# Designing an antibody Fv against a HicA family toxin

The target is a bacterial HicA family toxin from a type II toxin-antitoxin system. All structures and outcomes described here are computed predictions, with no experimental measurement behind them.

Target sequence: MKKYSSNKDINMLVRILLKKKGWSIKQGRHPRLITPSGIKITVPSTPSDCRAFKSFKMDIRRLKEL

Starting design: VH: QVQLVQSGAEVKKPGASVKVSCRASGYTPPMPYDSWVRQAPGQGLEWMGWIFPKYGNTDYSQKLQGRVTMTTDTSTNTVYMELRTLQSDDTAVYYCARFYVTEDPDGTLKVPDVWGQGTTVTVSS VL: DVVMTQSPLSLPVTLGQPASISCRSSQSLLDSDGNTRLNWFQQGPGQSPRRLIYKVSNRDSGVPDRFSGSGSGTDFTLKISRVEAEDVGVYYCMQRRRLIWTFGGGTKVEIK

Folding the sequences together gives this model.
């Protein structure tokens, strides 16, 4: 199972997004999630902040509007 | 309200570079991205590129790839567009535009756009 | 690369009468996620551009309801139901798939 983050909730969200049309991931030294509009974002791989999932989820919500 | 204020007009010789600044004043939105558009005299709009500072994304038009660089200074809420190896057909008004996400009290997201006033760059020998 | 073609290039209209502007793309603008990222911009004389319509038919905040957008695939239309003096200027369609922008050539609306 491909792992994108040490945070379980972030991993789950990324996997869900990658199943949707228009979402993809660009491989490399630091894999980047690509939104349907083409924005390339970095998945928080080792977040230390307990609020990391909520922050990432809100970022995804905003990105969907772009 | 966000306002974008661009640097003043520039006169350059062919082969030189120009660096146009675009400073946002007022409330700083959480997730802005900036696009640059130019307009030669009497011509239409031409997209140059965009920058999304939060994620370090830049993309430039194929025509300008290799000659244009967009950067930010987050301490001053300023975006820069540098165009190198200027030619006479780079004479134009250069606009910055900012897109950012806002949330209404009812939770509805909107993406307003704000444009700078434009910066005239004249390239002449 | 996507080419955007507008017609007419110049559109003189009588105040209070309708105006219609056509925009055609060289490729379908329908994305795999179901979105069609086709926008319309307005630029008044001596002014910066402003967005009027996004995703084909959605008006931005503060845009009068006399402006409407329609179309799909490769063919798109901006309509002004009753032209007012403040509507003079140049109108641009623009596609922005994956944040790569392409503008149409513009349509100059003027009062005759």
């Amino acid at each position: 199972m491909k792992k994108y983050s040490s945070n379980k909730d972030i991993n789950m969200l990324v996997r869900i997004l990658l199943k949707k049309k228009g979402w993809s991931i660009k491989q490399g030294r630091h894999p980047r999630l690509i939104t349907p509009s083409g924005i390339k974002i970095t998945v928080p791989s080792t977040p230390s902040d307990c609020r990391a999932f909520k922050s990432f989820k809100m970022d995804i919500r905003r990105l969907k509007e772009l | 309200q966000v306002q974008l204020v661009q640097s003043g007009a520039e006169v350059k010789k062919p082969g030189a570079s120009v660096k146009v600044s675009c400073r946002a004043s007022g409330y700083t939105p959480p997730m802005p991205y900036d696009s640059w558009v130019r307009q030669a005299p009497g011509q239409g709009l031409e997209w140059m590129g965009w920058i999304f500072p939060k994620y370090g994304n830049t993309d430039y038009s194929q025509k300008l790839q290799g000659r244009v660089t967009m950067t930010t200074d987050t301490s001053t809420n300023t975006v820069y567009m540098e165009l190198r190896t200027l030619q006479s057909d780079d004479t134009a008004v250069y606009y910055c535009a900012r897109f950012y996400v806002t949330e209404d009290p009812d939770g509805t997201l909107k993406v307003p756009d704000v444009w700078g006033q434009g910066t005239t760059v004249t390239v002449s020998s | 690369d996507v080419v955007m073609t507008q017609s007419p290039l110049s559109l003189p209209v009588t105040l209070g009468q309708p105006a219609s502007i056509s925009c055609r793309s060289s490729q379908s603008l329908l994305d795999s996620d179901g979105n069609t990222r086709l926008n319309w911009f307005q630029q008044g004389p001596g002014q910066s551009p402003r967005r009027l319509i996004y995703k084909v038919s959605n008006r931005d905040s503060g845009v009068p309801d006399r402006f409407s957008g329609s179309g799909s695939g490769t063919d798109f239309t901006l309509k002004i139901s009753r032209v007012e003096a403040e509507d003079v200027g140049v109108y641009y369609c623009m596609q922005r798939r994956r944040l790569i922008w392409t503008f149409g050539g513009g349509t100059k609306v003027e009062i005759k």

Residues are numbered sequentially along each chain, without an antibody numbering scheme.

The starting Fv sits across the target's C-terminal helix and a neighboring strand. Heavy M31 in CDR-H1 rests against target D59, R62 and L63. CDR-H2 spans strand and helix, with heavy F52 on target I39, heavy Y55 on target I41, and heavy K54 in a salt bridge with target D59. CDR-H3 follows the helix, pairing heavy E103 with target R61 and reaching the target's last residue, L66. The light chain mainly meets the loop at target P36 and S37.

Trial 1. Heavy F52I+N57S changes two CDR-H2 residues. F52 contacts target I39, L63 and L66, while N57 lies against target K40 and hydrogen-bonds to its backbone. Under this pair, the interface is predicted to become stronger, and the variant becomes the current lead. I52 touches only I39, S57 keeps the hydrogen bond, and heavy K54 and Y55 now press against target D59. Smaller side chains may let the loop settle closer, though neither mutation is tested alone.

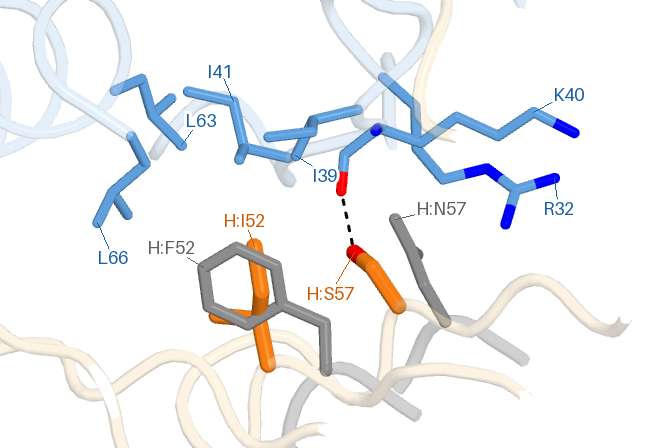
Heavy F52I+N57S near target I39, K40, L63 and L66, with old side chains in gray, new ones in orange and target residues in blue. Throughout, dashed lines are the polar contacts of just the one model drawn; the text counts only contacts that most of the models share.

Trial 2. Heavy M31Y+V111F comes with light S32L. M31 lies on target D59, R62 and L63, V111 in CDR-H3 meets target E65, and S32 in CDR-L1 grazes target K21, G22 and P36. Where these mutations are made, predicted affinity falls sharply, so the lead stays. F111 adds target R62 and L66, and L32 meets G22, but Y31 finds no lasting contact and CDR-H2 loses contacts with the strand. Bulky rings against the helix may push the binder out of register.

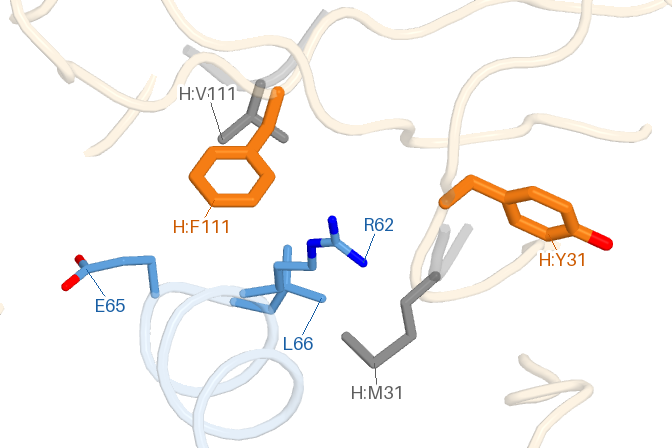
Heavy M31Y+V111F near target R62, E65 and L66, with the earlier binder overlaid on the variant's pose.

Trial 3. Heavy Y55K+L109E is combined with light R98T. Y55 contacts target I41, T42 and D59, hydrogen-bonding to the last. L109 in CDR-H3 rests on target R61 and E65, and R98 in CDR-L3 skims target S37. Taken as a set, these mutations appear to strongly disfavor modelled binding, and they are dropped. The variant has no reliable placement, so its contacts cannot be read. Losing the ring and putting a carboxylate near E65 are both plausible costs.

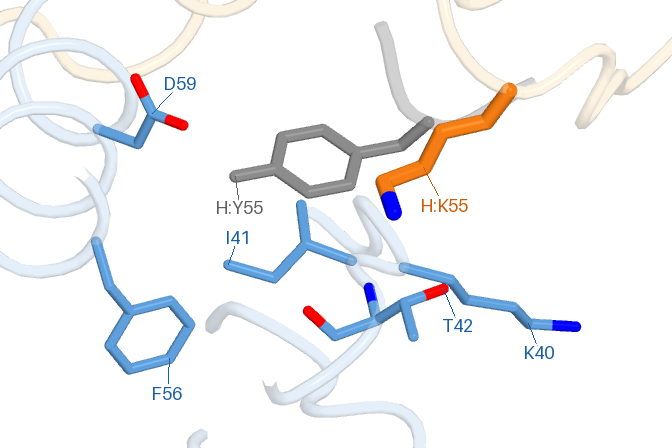
Heavy Y55K near target I41, T42 and D59, with the variant overlaid on the earlier design's pose.

Trial 4. Heavy I52E and light R98L replace one residue resting on target I39 and another just reaching target S37. The bottom line is much poorer predicted binding, and the lead is unchanged. No convincing arrangement of the complex emerges. Burying a glutamate against I39 would mean stripping water from a charge, a likely penalty, although the light mutation may contribute.

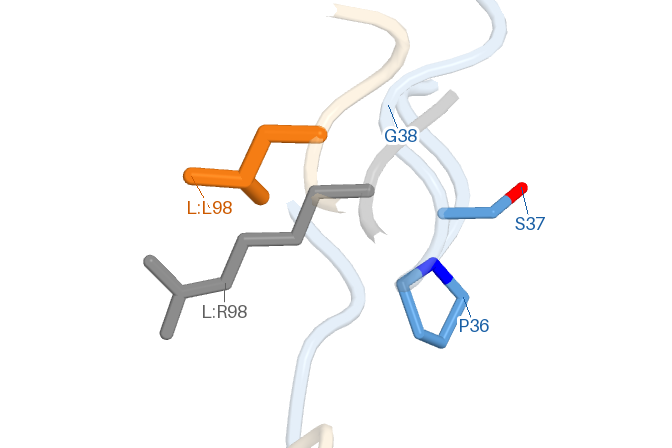
Light R98L beside target P36, S37 and G38.

Trial 5. Heavy I52V+V101T shortens the side chain on target I39 and adds a hydroxyl to the CDR-H3 residue that touches target R62 and L66. The pair is predicted to make a looser binder than the current lead and is set aside. T101 keeps contact with R62 and hydrogen-bonds to it but loses L66, while V52 hardly reaches I39. The new polar bond may not repay the lost hydrophobic contact.

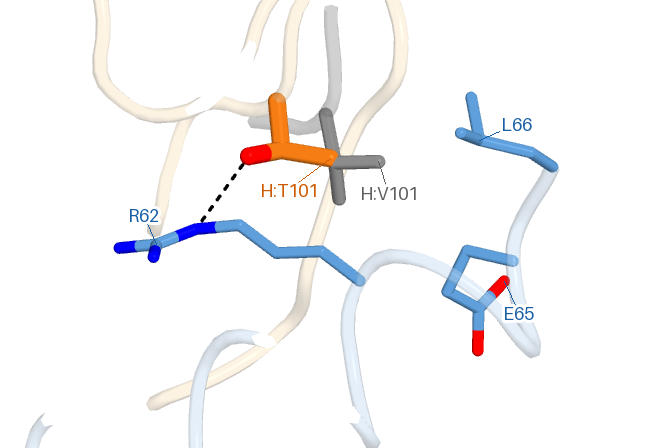
Heavy V101T beside target R62, E65 and L66.

Trial 6. Heavy Y33F is paired with light R37F. Y33 in CDR-H1 leans on target L66, and R37 in CDR-L1 only brushes target K64 and L66. When it comes to this pair, computed binding stays about where it was, and the lead is retained. F33 still leans on L66, and F37 brushes K64. The ring at heavy 33 seems sufficient without its hydroxyl.

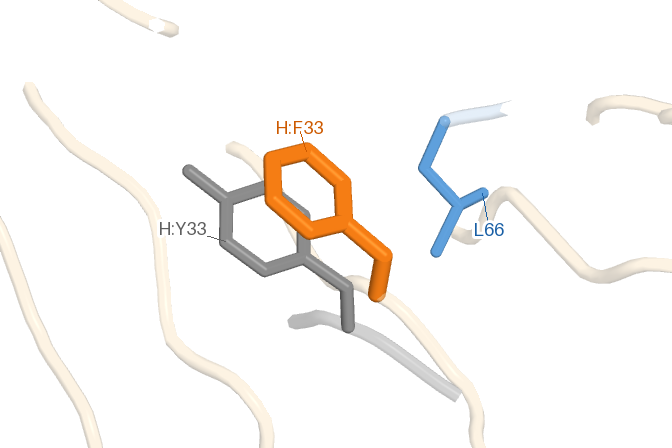
Heavy Y33F beside target L66.

Trial 7. Heavy I52D+T102V comes with light R96D. I52 contacts target I39, T102 in CDR-H3 has no regular target partner, and R96 in CDR-L3 hydrogen-bonds to the backbone of target L66. Under these mutations, the interface is expected to become far weaker, and none is kept. The binder's position is too uncertain to assign contacts. As in trial 4, an acid facing hydrophobic I39 is a reasonable suspect.

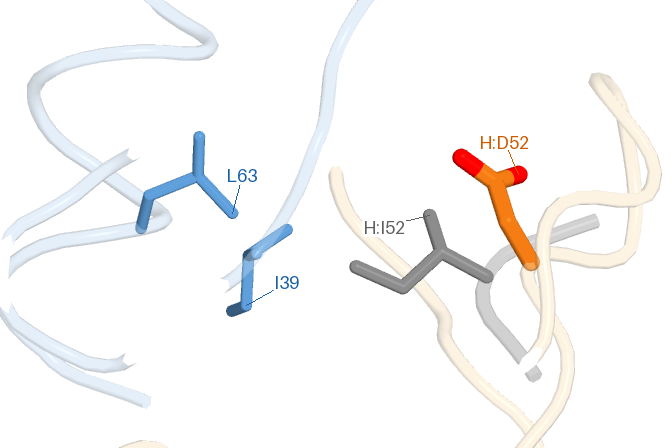
Heavy I52D near target I39 and L63, with the variant overlaid on the earlier design's pose.

Trial 8. Heavy Y55N+V101D replaces the tyrosine on target I41, T42 and D59 and the valine on target R62 and L66. Where both changes are made, predicted affinity drops steeply, leaving the lead in place. No dependable bound structure results. Although aspartate could in principle pair with R62, both mutations remove nonpolar surface that this site probably needs.

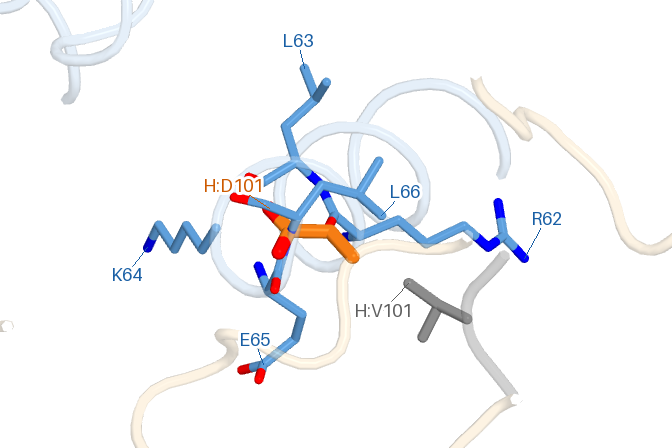
Heavy V101D near target R62, L63, E65 and L66, with the variant overlaid on the earlier design's pose.

Trial 9. Heavy Y55Q+V101L returns to the same residues, Y55 on target I41, T42 and D59, and V101 on target R62 and L66. Taken together, the mutations appear to heavily disfavor computed binding and are discarded. Again the binder cannot be placed with confidence. Leucine keeps heavy 101 hydrophobic, which points toward the missing tyrosine, though leucine's different shape could also fit poorly.

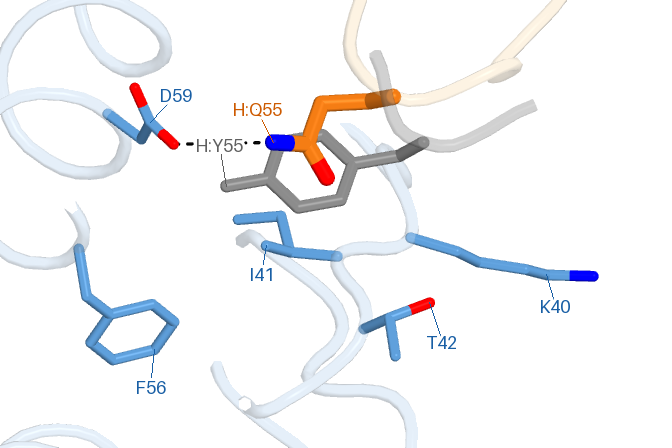
Heavy Y55Q beside target I41, T42, F56 and D59.

Trial 10. Heavy P32Y+I52V is joined by light D33N. P32 in CDR-H1 makes no sustained target contact, I52 rests on target I39, and D33 in CDR-L1 meets target P36. The bottom line here is improved predicted binding, and all three mutations enter the current lead. Y32 grazes target L66, V52 holds I39, and N33 only skims target K21 and P36. Heavy S57 gains contact with target K40, while heavy K54 and Y55 ease away from target D59. These shifts do not clearly explain the gain.

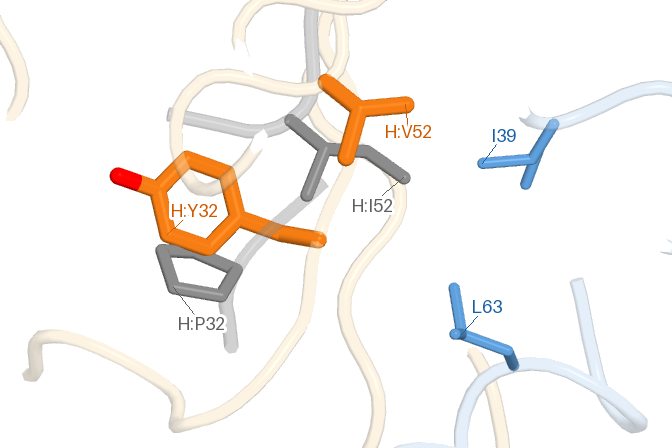
Heavy P32Y+I52V with target I39 and L63.

Trial 11. Heavy V101W is paired with light L99T. V101 touches target R62 and L66, and L99 in CDR-L3 lies along target S37, G38 and I39. By prediction, the pair likely makes a looser binder than the current lead, which stands. W101 adds target L63 and a hydrogen bond to the R62 backbone. T99 forms a backbone hydrogen bond with S37 but gives up I39. Heavy V52 also loses I39, and heavy L109 and V111 lose target E65, suggesting that the local gains come at the neighbors' expense.

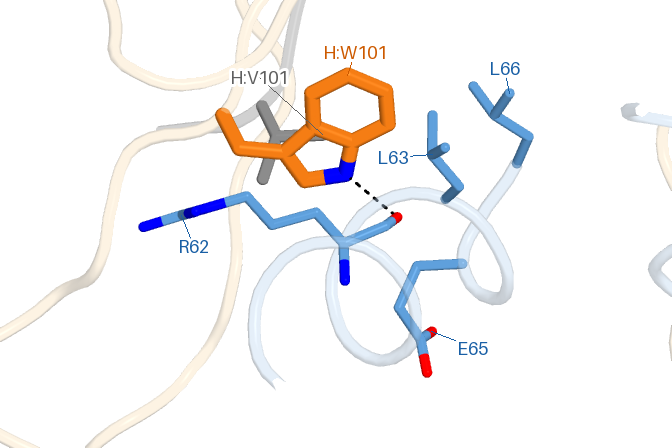
Heavy V101W beside target R62, L63, E65 and L66.

Trial 12. Light R37K+R98T changes two peripheral arginines, R37 brushing target K64, E65 and L66, and R98 brushing target S37. As for this pair, predicted binding is essentially unchanged, and the lead remains. K37 grazes L66, while T98 settles on S37 as light L99 leaves it. One small contact seems to substitute for another, and neither arginine looks essential.

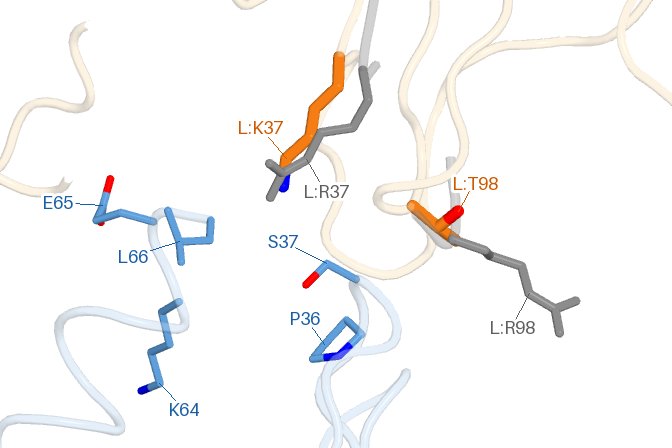
Light R37K+R98T with target P36, S37, K64, E65 and L66.

Trial 13. Heavy S57G+F99M comes with light R37Q. S57 touches target K40 and hydrogen-bonds to its backbone, F99 in CDR-H3 just reaches target L66, and R37 skims target K64 through L66. Under this set, the modelled interface becomes weaker, so it is not adopted. G57 loses the hydrogen bond, M99 stays marginal, and Q37 has no stable contact. Heavy V52 leaves target I39, although heavy W50, K54 and Y55 gain contacts. Glycine may loosen CDR-H2 by removing an anchor and adding flexibility.

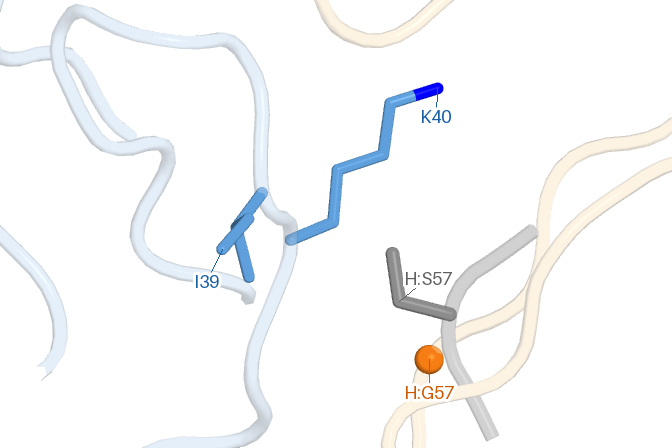
Heavy S57G beside target I39 and K40.

Trial 14. Heavy M31Y+V101W enlarges two helix-facing residues, M31 on target D59, R62 and L63, and V101 on target R62 and L66. Where these are made, expected affinity falls a long way, and the lead holds. The prediction offers no trustworthy pose. Each mutation has appeared in an earlier unfavorable combination, and two large rings near R62 probably crowd the site.

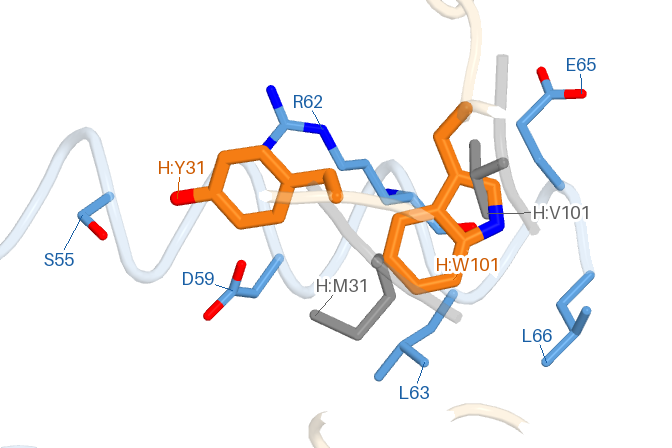
Heavy M31Y+V101W with target D59, R62, L63 and L66.

Trial 15. Heavy D104L is paired with light R96D. D104 in CDR-H3 has no persistent target contact, and R96 hydrogen-bonds to the backbone of target L66. The bottom line is better predicted binding, making this variant the current lead. Neither new residue steadily touches the target, so direct contacts do not account for the result. Light R96D is evidently tolerated here, which adds to the suspicion on heavy I52D in trial 7.

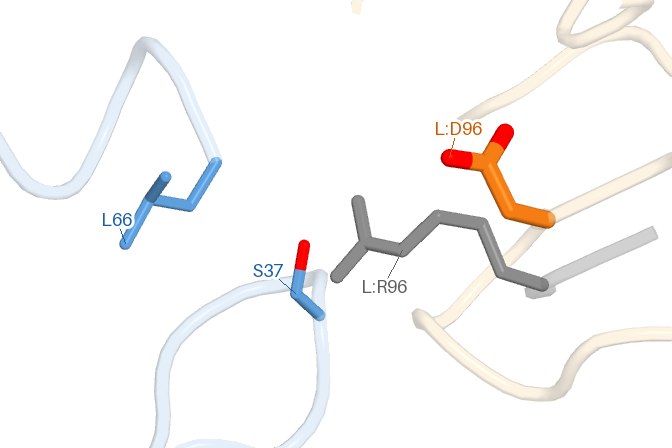
Light R96D with target S37 and L66.

Trial 16. Heavy W50L+Y55L replaces two CDR-H2 aromatics, W50 on target I39 and Y55, which now lies on target I41 and L63. The pair is expected to make a far looser binder than the current lead and is dropped. L55 retains both partners, but L50 loses I39, heavy S57 lets go of target K40, and heavy K54 approaches the like-charged target R62. The rings may brace the whole loop in a way that leucines cannot.

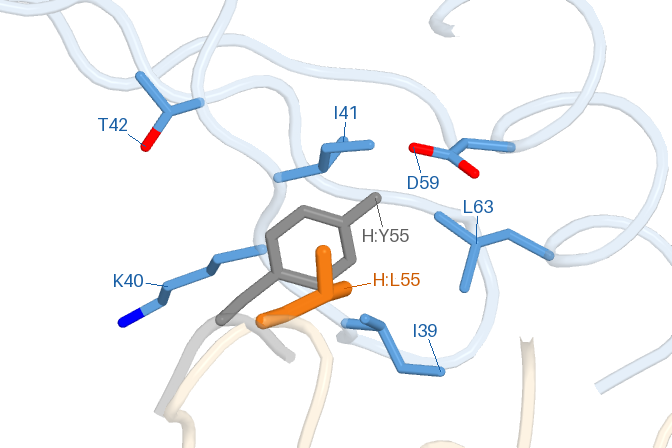
Heavy Y55L beside target I39, K40, I41, D59 and L63.

Trial 17. Heavy P30R+Y55K comes with light S32W. P30 in CDR-H1 grazes target R62, Y55 covers target I41 and L63, and S32 rests on target K21. Taken as a whole, the set appears to strongly disfavor predicted binding, and the lead is kept. The binder docks differently, with R30 lacking a steady partner and K55 hydrogen-bonding to the backbone of target K64 and E65. W32 occupies target I41, D59 and L63 and makes a backbone hydrogen bond with target T42. That another ring takes over the tyrosine's patch suggests this surface suits aromatics.

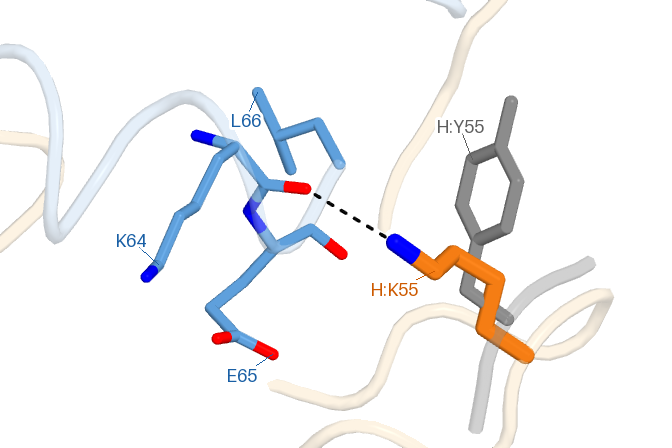
Heavy Y55K near target K64, E65 and L66, with the earlier binder overlaid on the variant's pose.

Trial 18. Heavy M31I+S57D changes the methionine on target D59, R62 and L63 and the serine bonded to the backbone of target K40. When it comes to these mutations, modelled binding stays roughly level, so the lead is not replaced. I31 keeps the same partners, and D57 preserves the hydrogen bond while adding a salt bridge to K40. The bridge may only repay the cost of shedding water, or the two mutations may offset each other.

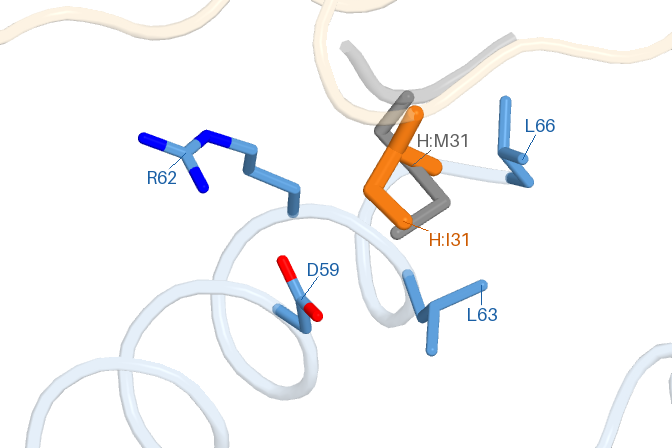
Heavy M31I beside target D59, R62, L63 and L66.

The best design overall is the lead from trial 15, which accumulates the mutations of trials 1, 10 and 15. Relative to the start it carries heavy P32Y+F52V+N57S+D104L and light D33N+R96D. It is predicted to bind far better than the starting design, with a confidently modelled interface.

Final design: VH: QVQLVQSGAEVKKPGASVKVSCRASGYTPPMYYDSWVRQAPGQGLEWMGWIVPKYGSTDYSQKLQGRVTMTTDTSTNTVYMELRTLQSDDTAVYYCARFYVTELPDGTLKVPDVWGQGTTVTVSS VL: DVVMTQSPLSLPVTLGQPASISCRSSQSLLDSNGNTRLNWFQQGPGQSPRRLIYKVSNRDSGVPDRFSGSGSGTDFTLKISRVEAEDVGVYYCMQDRRLIWTFGGGTKVEIK

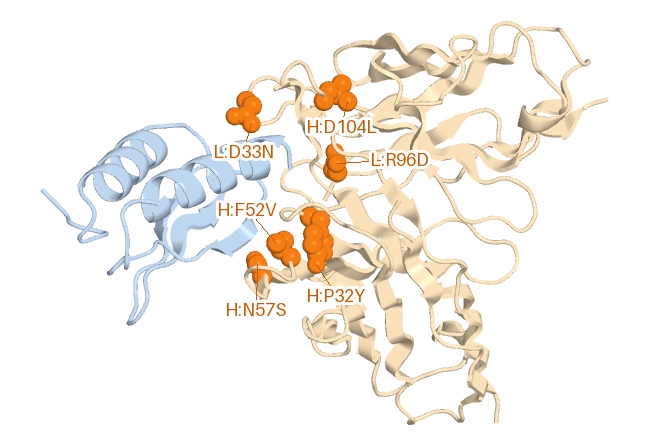
The whole final complex, with the target in pale blue, the binder in pale orange and side chains that differ from the start as orange spheres.

For this target, the predictions favor closely fitted hydrophobic cover over target I39, I41, L63 and L66, supplied mostly by the heavy chain. Because every trial combines mutations, the preferences at single positions are inferences. In CDR-H2, they point to keeping heavy Y55, whose every replacement accompanies a large predicted loss, along with heavy W50 and a compact valine or isoleucine at heavy 52. Heavy 57 suits a small polar residue, such as serine or aspartate, that can hydrogen-bond to the backbone of target K40.

Along the helix and its tail, the predictions favor methionine or isoleucine at heavy 31, an aromatic ring at heavy 33 and valine at heavy 101, with heavy L109 and V111 against target E65. Salt bridges from heavy K54 to target D59 and heavy E103 to target R61 are present at both start and finish, though neither is tested by mutation. On the light chain, L99 helps cover target I39, while positions 37, 96 and 98 can accept changes.

The predictions argue against acids at heavy 52, large aromatics at heavy 31 or 101, glycine at heavy 57, and polar replacements at heavy 55 or 101. They give little reward for a new contact that arrives at the expense of the binder's fit across both strand and helix.